The target is a DUF4878 domain-containing protein from Planctomycetota, and the binder is a small designed protein.

Target sequence: MRKPTIIILILLITSPVFGFGKEAPDQVLTKYLKSLYSNNLKKTYSYLSTSDKNTISRIEFIKQNSIGDSFAQEIAKTVSTLRKYKINEIIINKDNASVDITVTSPDMSKVMGEIFGPFHGQKSMENPQEAARHMLTQYLKKGDVPMGKERGTFTLVNEEGSWKVLLNLTQK

Starting binder sequence: SAARRLLELMEDVLERGEKSQNPYSFFVSSLSPILEAYAELREEDDDEETREEMREKIKALAKQFQELERRRLFGVRPQ

Backbone model:
Amino acid sequence: MRKPTIIILILLITSPVFGFGKEAPDQVLTKYLKSLYSNNLKKTYSYLSTSDKNTISRIEFIKQNSIGDSFAQEIAKTVSTLRKYKINEIIINKDNASVDITVTSPDMSKVMGEIFGPFHGQKSMENPQEAARHMLTQYLKKGDVPMGKERGTFTLVNEEGSWKVLLNLTQK
Amino acid sequence: SAARRLLELMEDVLERGEKSQNPYSFFVSSLSPILEAYAELREEDDDEETREEMREKIKALAKQFQELERRRLFGVRPQ
Repeated sequence: MRKPTIIILILLITSPVFGFGKEAPDQVLTKYLKSLYSNNLKKTYSYLSTSDKNTISRIEFIKQNSIGDSFAQEIAKTVSTLRKYKINEIIINKDNASVDITVTSPDMSKVMGEIFGPFHGQKSMENPQEAARHMLTQYLKKGDVPMGKERGTFTLVNEEGSWKVLLNLTQK
Repeated sequence: SAARRLLELMEDVLERGEKSQNPYSFFVSSLSPILEAYAELREEDDDEETREEMREKIKALAKQFQELERRRLFGVRPQ
């Protein structure tokens, strides 16, 4: 009889939902960074510690971090697909965590030099904004975009079983 | 001239970049007006001195963006 197996399967699916899938500090950090760089600012704010949320409201956080231009939003999304994250070290001490991370993204010095170089001396185009948008988009989508690395350490705190990014916005 | 306007725009972005709380957002939001100004350049604007000036401003913009983004990304001064 297979009824006990079905019951166990149903219990496993429904019972541990609240504890199942709790994310490690490095997973939270990576999601925080991905949401920040993709302009998903409501989600970005949700990863902040209570201390940081008491320092900056969601509305003010979105205002300070928003990208209002639709072209700029498209570029940010495209750059976000190129960004890589490497966790170098994770140190967890009770309700505190330190995550050392390397973020690899387009080397903007080289990217800007390449983009503005081809435009210099070119003939005027009927729709210059569309032409420039096309040029930048094509450049970013080719397979050999020059890349740069930034390395740093983030602090996270555990709040009621969930890890949150601690930026220490009030610290001097 | 169109070249002079572009250089002035880039210099203005460099000055305001020091005040940005989100260097990534500031940088990408500044790209559209810079690209529009760049696309309006004409062949008569194209000379070696103008190219060198633009290259230097572009390098400065990229460097400032990376530094301001590093500060925002990692937040607090290490210590």

Every structure and binding effect described here is computed from structure-based predictions, not measured.

The first substitution is Y24L, on helix 2 of the binder. For this binder, Y24L is predicted to help binding, and by a large margin. In the starting design, binder Y24 lies against target I67. Its replacement, L24, makes only slight contact with target R83 and M108, so its own contacts don't explain the gain. The binder also shifts on the target, and binder R55 on helix 3 now packs on G113 and F116, with a side-chain hydrogen bond to the backbone of G113. That rearrangement may be the source of the benefit. Y24L is carried forward, and the design containing it becomes the baseline.

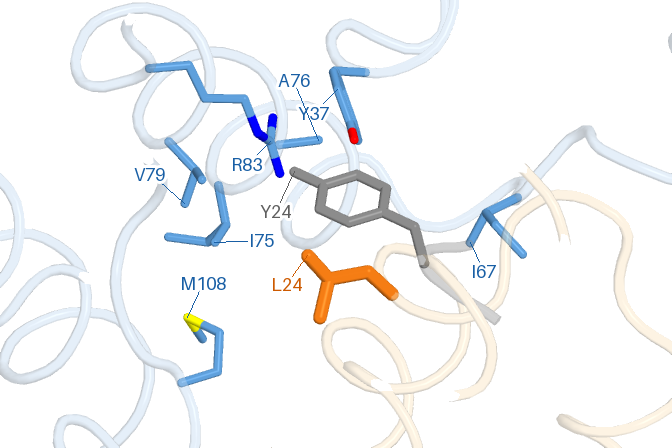
Close-up of Y24L, with the old side chain in gray, the new one in orange and target residues including I67, R83 and M108 in blue. Here and below, any dashes link polar atoms that lie close in one sampled model; only those that persist from model to model count as bonds in the text.

The next step is L35M, also on helix 2. The grip of the L35M variant on the target is predicted to loosen. Binder L35 packs on target F116 and A132; M35 keeps both and adds F119. The substituted position therefore loses nothing visible. Elsewhere, R55 gives up its contacts with G113 and forms a hydrogen bond to H120 instead, while I34 no longer packs on F116. These distant losses may matter more than the exchange of one nonpolar side chain for another. The baseline stays as it was.

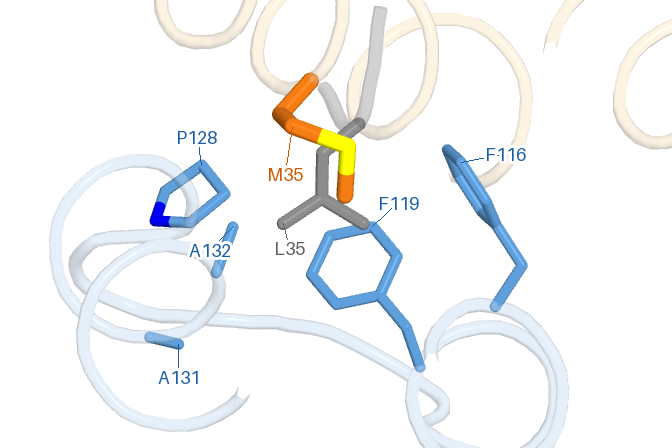
Close-up of L35M, with target residues including F116, F119 and A132.

F27Y follows, again on helix 2. The predicted call for F27Y is strongly reduced binding. Binder F27 packs on target M112, whereas Y27 has no lasting contact with the target. The two side chains are both aromatic and differ by one hydroxyl, so the added polarity is probably a poor match for the nonpolar surroundings of M112. The pose shifts as well: binder N22 gains side-chain hydrogen bonds to the backbone of K63 and Q64, but R55 loses its contacts with G113 and F116. The baseline is kept.

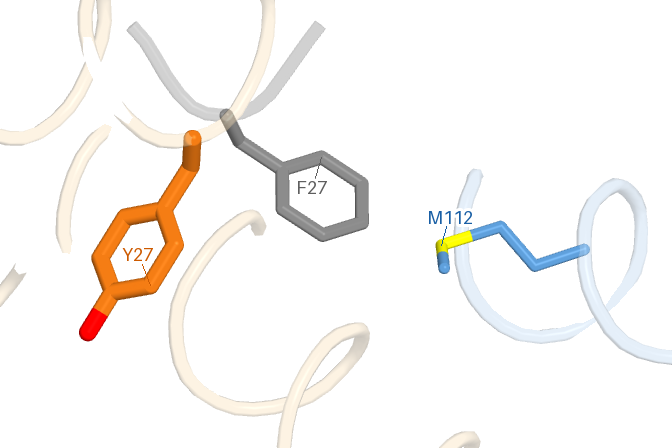
Close-up of F27Y, with target residue M112.

The next substitution, K63H, is on helix 3. K63H likely leaves complex formation unaffected, according to the prediction. Both the lysine and the histidine only graze target S109, which fits a position with little influence. Around it, binder Y38 gains a hydrogen bond to H120, N22 packs on L36 and D46 packs on K123, while I34 loses its packing on F116. Losing that I34 contact is evidently compatible with an unchanged prediction. The baseline remains the Y24L design.

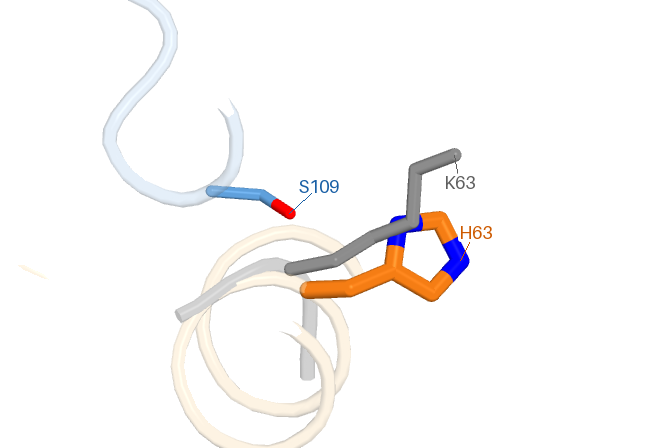
Close-up of K63H, with target residue S109.

L73N is the next variant, near the end of helix 3. Its predicted verdict is destabilizing for binding. Binder L73 packs on target L36 and Y37; N73 leaves both and packs on F154. Asparagine is polar, so it is probably a weaker partner for these largely nonpolar surfaces. The binder gains contacts at its other end, where S20 and the backbone of Q21 form hydrogen bonds to N65, but R55 loses G113 and I34 loses F116. The substitution is not carried forward.

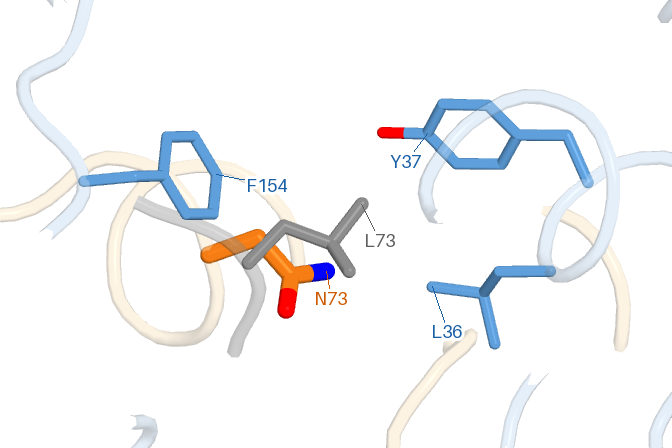
Close-up of L73N, with target residues L36, Y37 and F154.

The next step, R42E, reverses a charge on helix 2. For this binder, R42E is predicted to hinder binding. The side chain of binder R42 forms a hydrogen bond to the backbone of target Q122 and packs on the same residue. E42 forms a hydrogen bond to H120 instead. Glutamate is shorter and oppositely charged, so it probably can't reproduce what arginine does here. The pose also shifts, and the R55 contacts with G113 disappear, so the local exchange may be only part of the story. The baseline is unchanged.

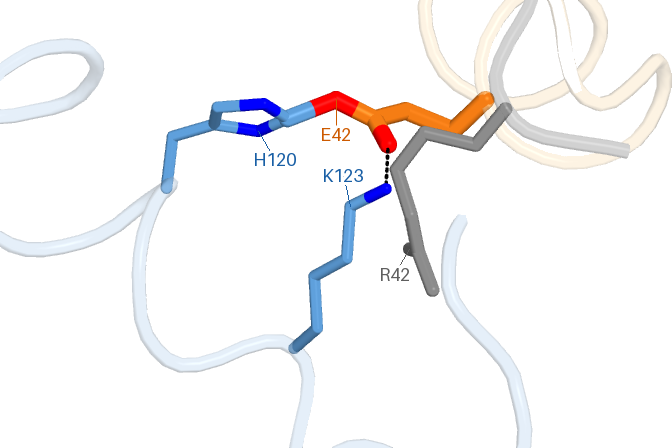
Close-up of R42E, with the old binder laid onto the new pose and target residues H120 and K123.

V28A trims a side chain in the middle of helix 2. The grip of the V28A variant on the target is predicted to loosen greatly. Binder V28 packs on target A72 and I75; A28 retains only A72. The smaller side chain probably leaves less nonpolar surface in contact. The pose moves too: binder F27 and L31 both come away from M112, although L31 finds F71 and Y38 finds F119. The baseline keeps valine.

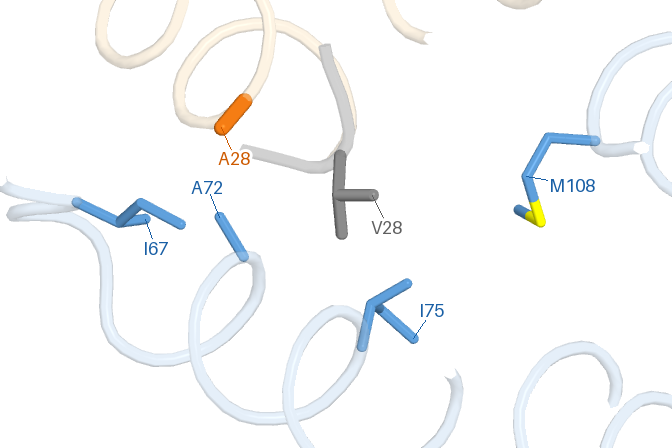
Close-up of V28A, with target residues I67, A72, I75 and M108.

At position 62, on helix 3, the substitution is A62K. The predicted call for A62K is strongly reduced binding. Binder A62 packs closely on target M108, S109 and M112. With K62, the prediction no longer settles on a trustworthy arrangement of the two proteins, so the lysine's contacts can't be described. A long, charged side chain is probably unsuited to a place where a small one sits against two methionines. The baseline retains A62.

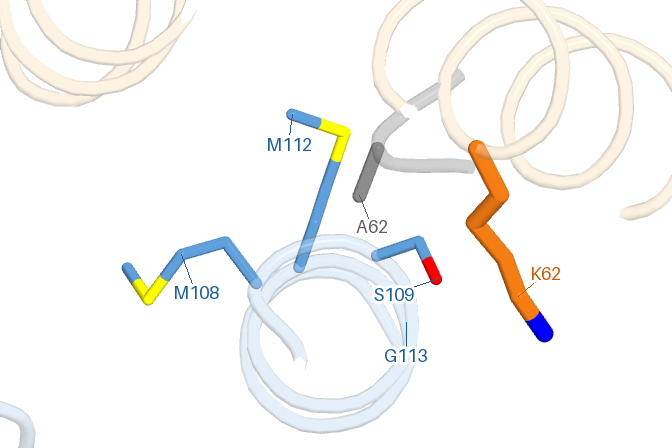
Close-up of A62K, with target residues M108, S109, M112 and G113.

E43K comes next, on helix 2. E43K likely disfavors complex formation, by the prediction. Neither E43 nor K43 has a lasting contact with the target, so nothing at the position itself accounts for the result. The recorded changes are elsewhere: R55 loses its contacts with G113, and I34 no longer packs on F116. Why a charge reversal here should bring those losses is unclear. The baseline keeps E43.

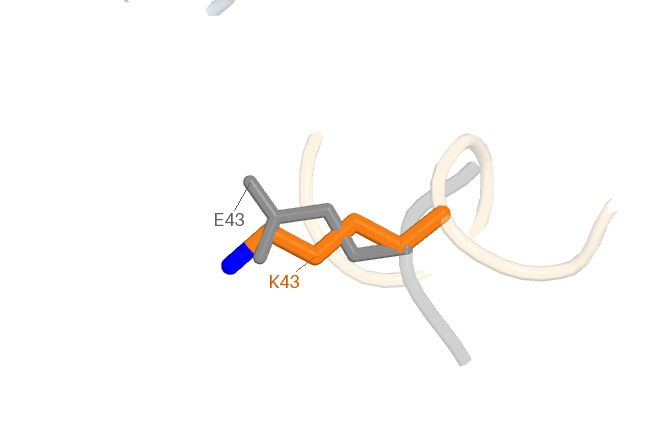
Close-up of E43K, with the old binder laid onto the new pose and no target residue close enough to be drawn.

The same position is then changed to arginine, E43R. Its predicted verdict is also destabilizing for binding. R43 just reaches target K123, and two positive charges are unlikely to help each other. That can be only a partial explanation, because K43 fares worse than the baseline without touching K123. The losses at R55 and I34 are the same as for E43K. The baseline again keeps glutamate.

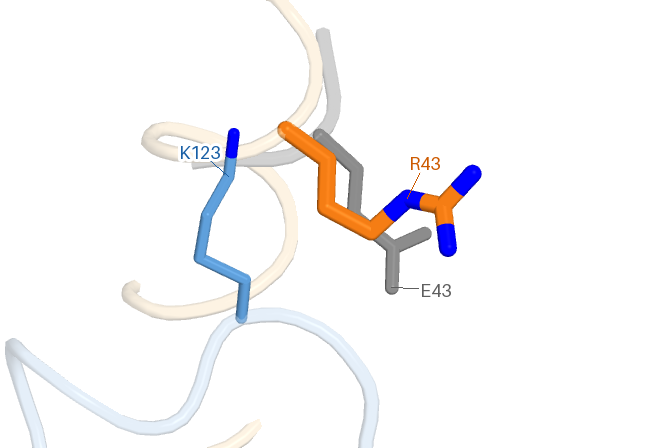
Close-up of E43R, with target residue K123.

F26Y adds a hydroxyl to another helix 2 phenylalanine. For this binder, F26Y is predicted to hinder binding. F26 has no lasting target contact in the baseline, and Y26 makes only a light one with S66. The pose shifts: binder Q21 now packs on L36 and L167 and forms a backbone hydrogen bond to N65, while V28 leaves A72, I34 leaves F116 and R55 loses its hydrogen bond to G113. The contacts don't show which of these changes matters. The substitution is set aside.

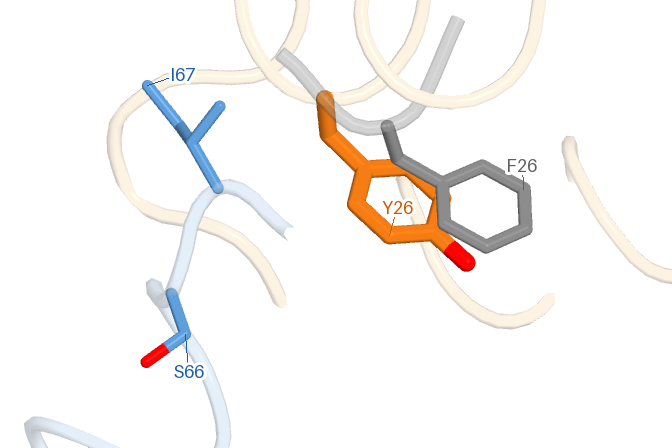
Close-up of F26Y, with target residues S66 and I67.

E48G removes a side chain near the start of helix 3. The grip of the E48G variant on the target is predicted to loosen. Position 48 has no lasting target contact before or after. Binder Q66 even gains side-chain hydrogen bonds to D107 and to the backbone of S109, and E69 gains one to Y37. The only listed loss is I34 packing on F116, which also occurred in the neutral K63H variant. The interface therefore leaves this result unexplained, and the baseline stands.

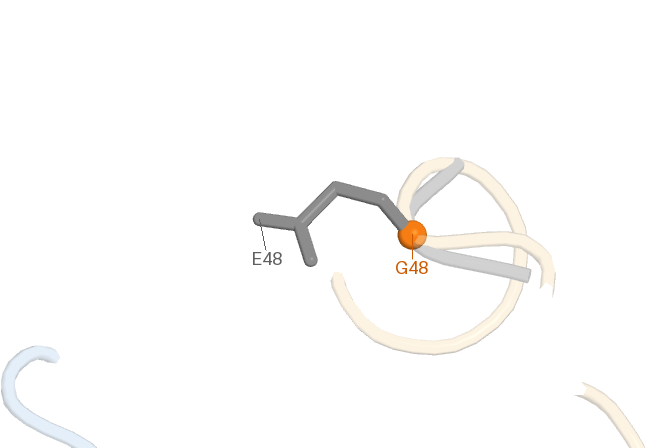
Close-up of E48G, with the old binder laid onto the new pose and no target residue close enough to be drawn.

The next substitution is F74D, at the end of helix 3. The predicted call for F74D is enhanced binding, a plain improvement. Binder F74 packs on target G152 and F154, while D74 only skims G152 and T153. The aspartate's own contacts are thus weaker than those it replaces. The pose shifts, however, bringing Q21 and N22 against L36 and giving the backbone of Q21 a hydrogen bond to N65. These gains may help, although V28, I34 and L35 each lose a contact. F74D is carried forward, so the baseline now contains Y24L and F74D.

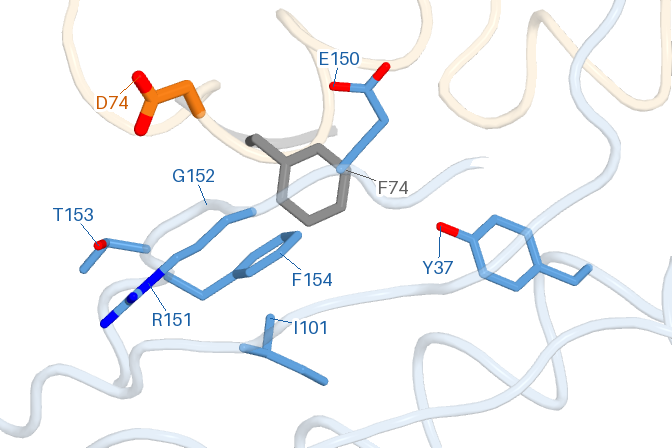
Close-up of F74D, with target residues including G152, T153 and F154.

R42Y returns to helix 2. R42Y likely disfavors complex formation, again by prediction. In the new baseline, the side chain of R42 forms a hydrogen bond to the backbone of H120. Y42 packs on M125 instead, exchanging a charged, polar interaction for an aromatic one. As with R42E, arginine's hydrogen bond to the target backbone is lost, which may contribute. Binder V28, S29 and L31 also lose contacts with L140, I75 and L136 respectively. The baseline keeps arginine.

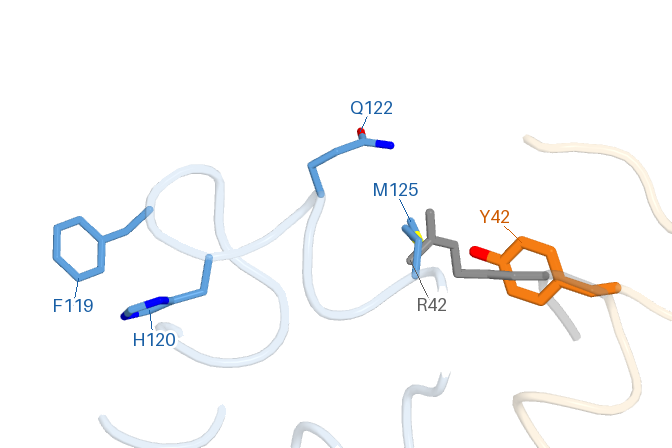
Close-up of R42Y, with target residues F119, H120, Q122 and M125.

L24F puts an aromatic residue back at position 24. Its predicted verdict is strongly destabilizing for binding. L24 packs on target M108, and F24 packs on both M108 and V79, so the larger side chain gains local contact. Its neighbors fare less well: N22 and S25 both lose hydrogen bonds to R83, and F26 loses I67. The bulk of phenylalanine may be what disturbs them. The baseline keeps L24.

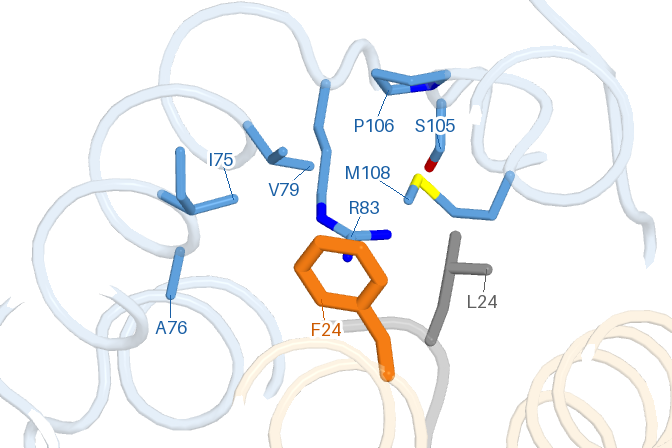
Close-up of L24F, with target residues including V79, R83 and M108.

Q21R is in the loop just before helix 2. For this binder, Q21R is predicted to hinder binding. R21 keeps every contact of Q21: packing on L36, N65 and L167, and the backbone hydrogen bond to N65. The listed losses are V28 on L140 and S29 on I75, both also seen with R42Y. Arginine adds size and positive charge, but the contacts don't show how either would cause this. Glutamine stays.

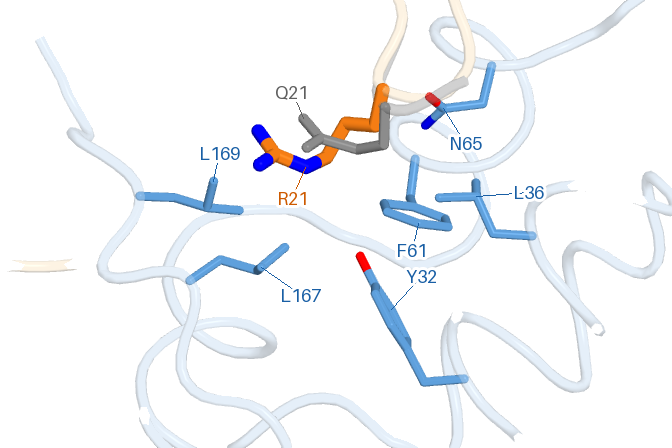
Close-up of Q21R, with target residues including L36, N65 and L167.

The best design overall is the starting binder with Y24L and F74D, predicted to bind far better than the start.

Final binder sequence: SAARRLLELMEDVLERGEKSQNPLSFFVSSLSPILEAYAELREEDDDEETREEMREKIKALAKQFQELERRRLDGVRPQ

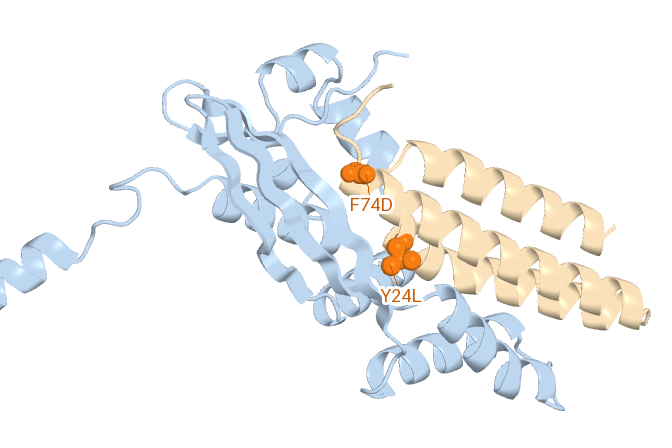
The whole final complex, with the target in pale blue, the binder in pale orange and the side chains that differ from the start shown as orange spheres.

The predictions favor a binder whose helix 2 presents a nonpolar face to this target. Position 27 suits phenylalanine against M108 and M112, and tyrosine fares much worse. Position 28 suits valine, which reaches I75, V79, M108 and L140 in the final design; alanine appears too small. Position 35 favors leucine over methionine, though the contacts don't say why. At position 24, leucine is preferred to either aromatic residue tried, even though phenylalanine touches more of the target.

On helix 3, position 62 calls for a small side chain beside M108 and M112, and lysine is best avoided there. Position 73 favors leucine over asparagine, in keeping with its largely nonpolar surroundings. Position 74 accepts aspartate in place of phenylalanine, with a predicted benefit that probably comes through the shifted pose.

Polar groups matter at particular places. Arginine at position 42 forms a hydrogen bond to the target's backbone, and neither glutamate nor tyrosine replaces it well. In the final design, N22 and S25 form hydrogen bonds to target R83, and E69 forms a salt bridge with it; these binder residues were never varied, so their importance is only suggested. Position 21 favors glutamine over arginine.

Contact alone is an incomplete guide. Positive charge at position 43, glycine at position 48 and tyrosine at position 26 are all predicted to weaken binding, although the baseline residues there have no lasting contact with the target. Position 63, by contrast, tolerates histidine. The predictions therefore favor protecting the nonpolar core and R42, and checking how each substitution moves the whole binder, not just the residue that changes.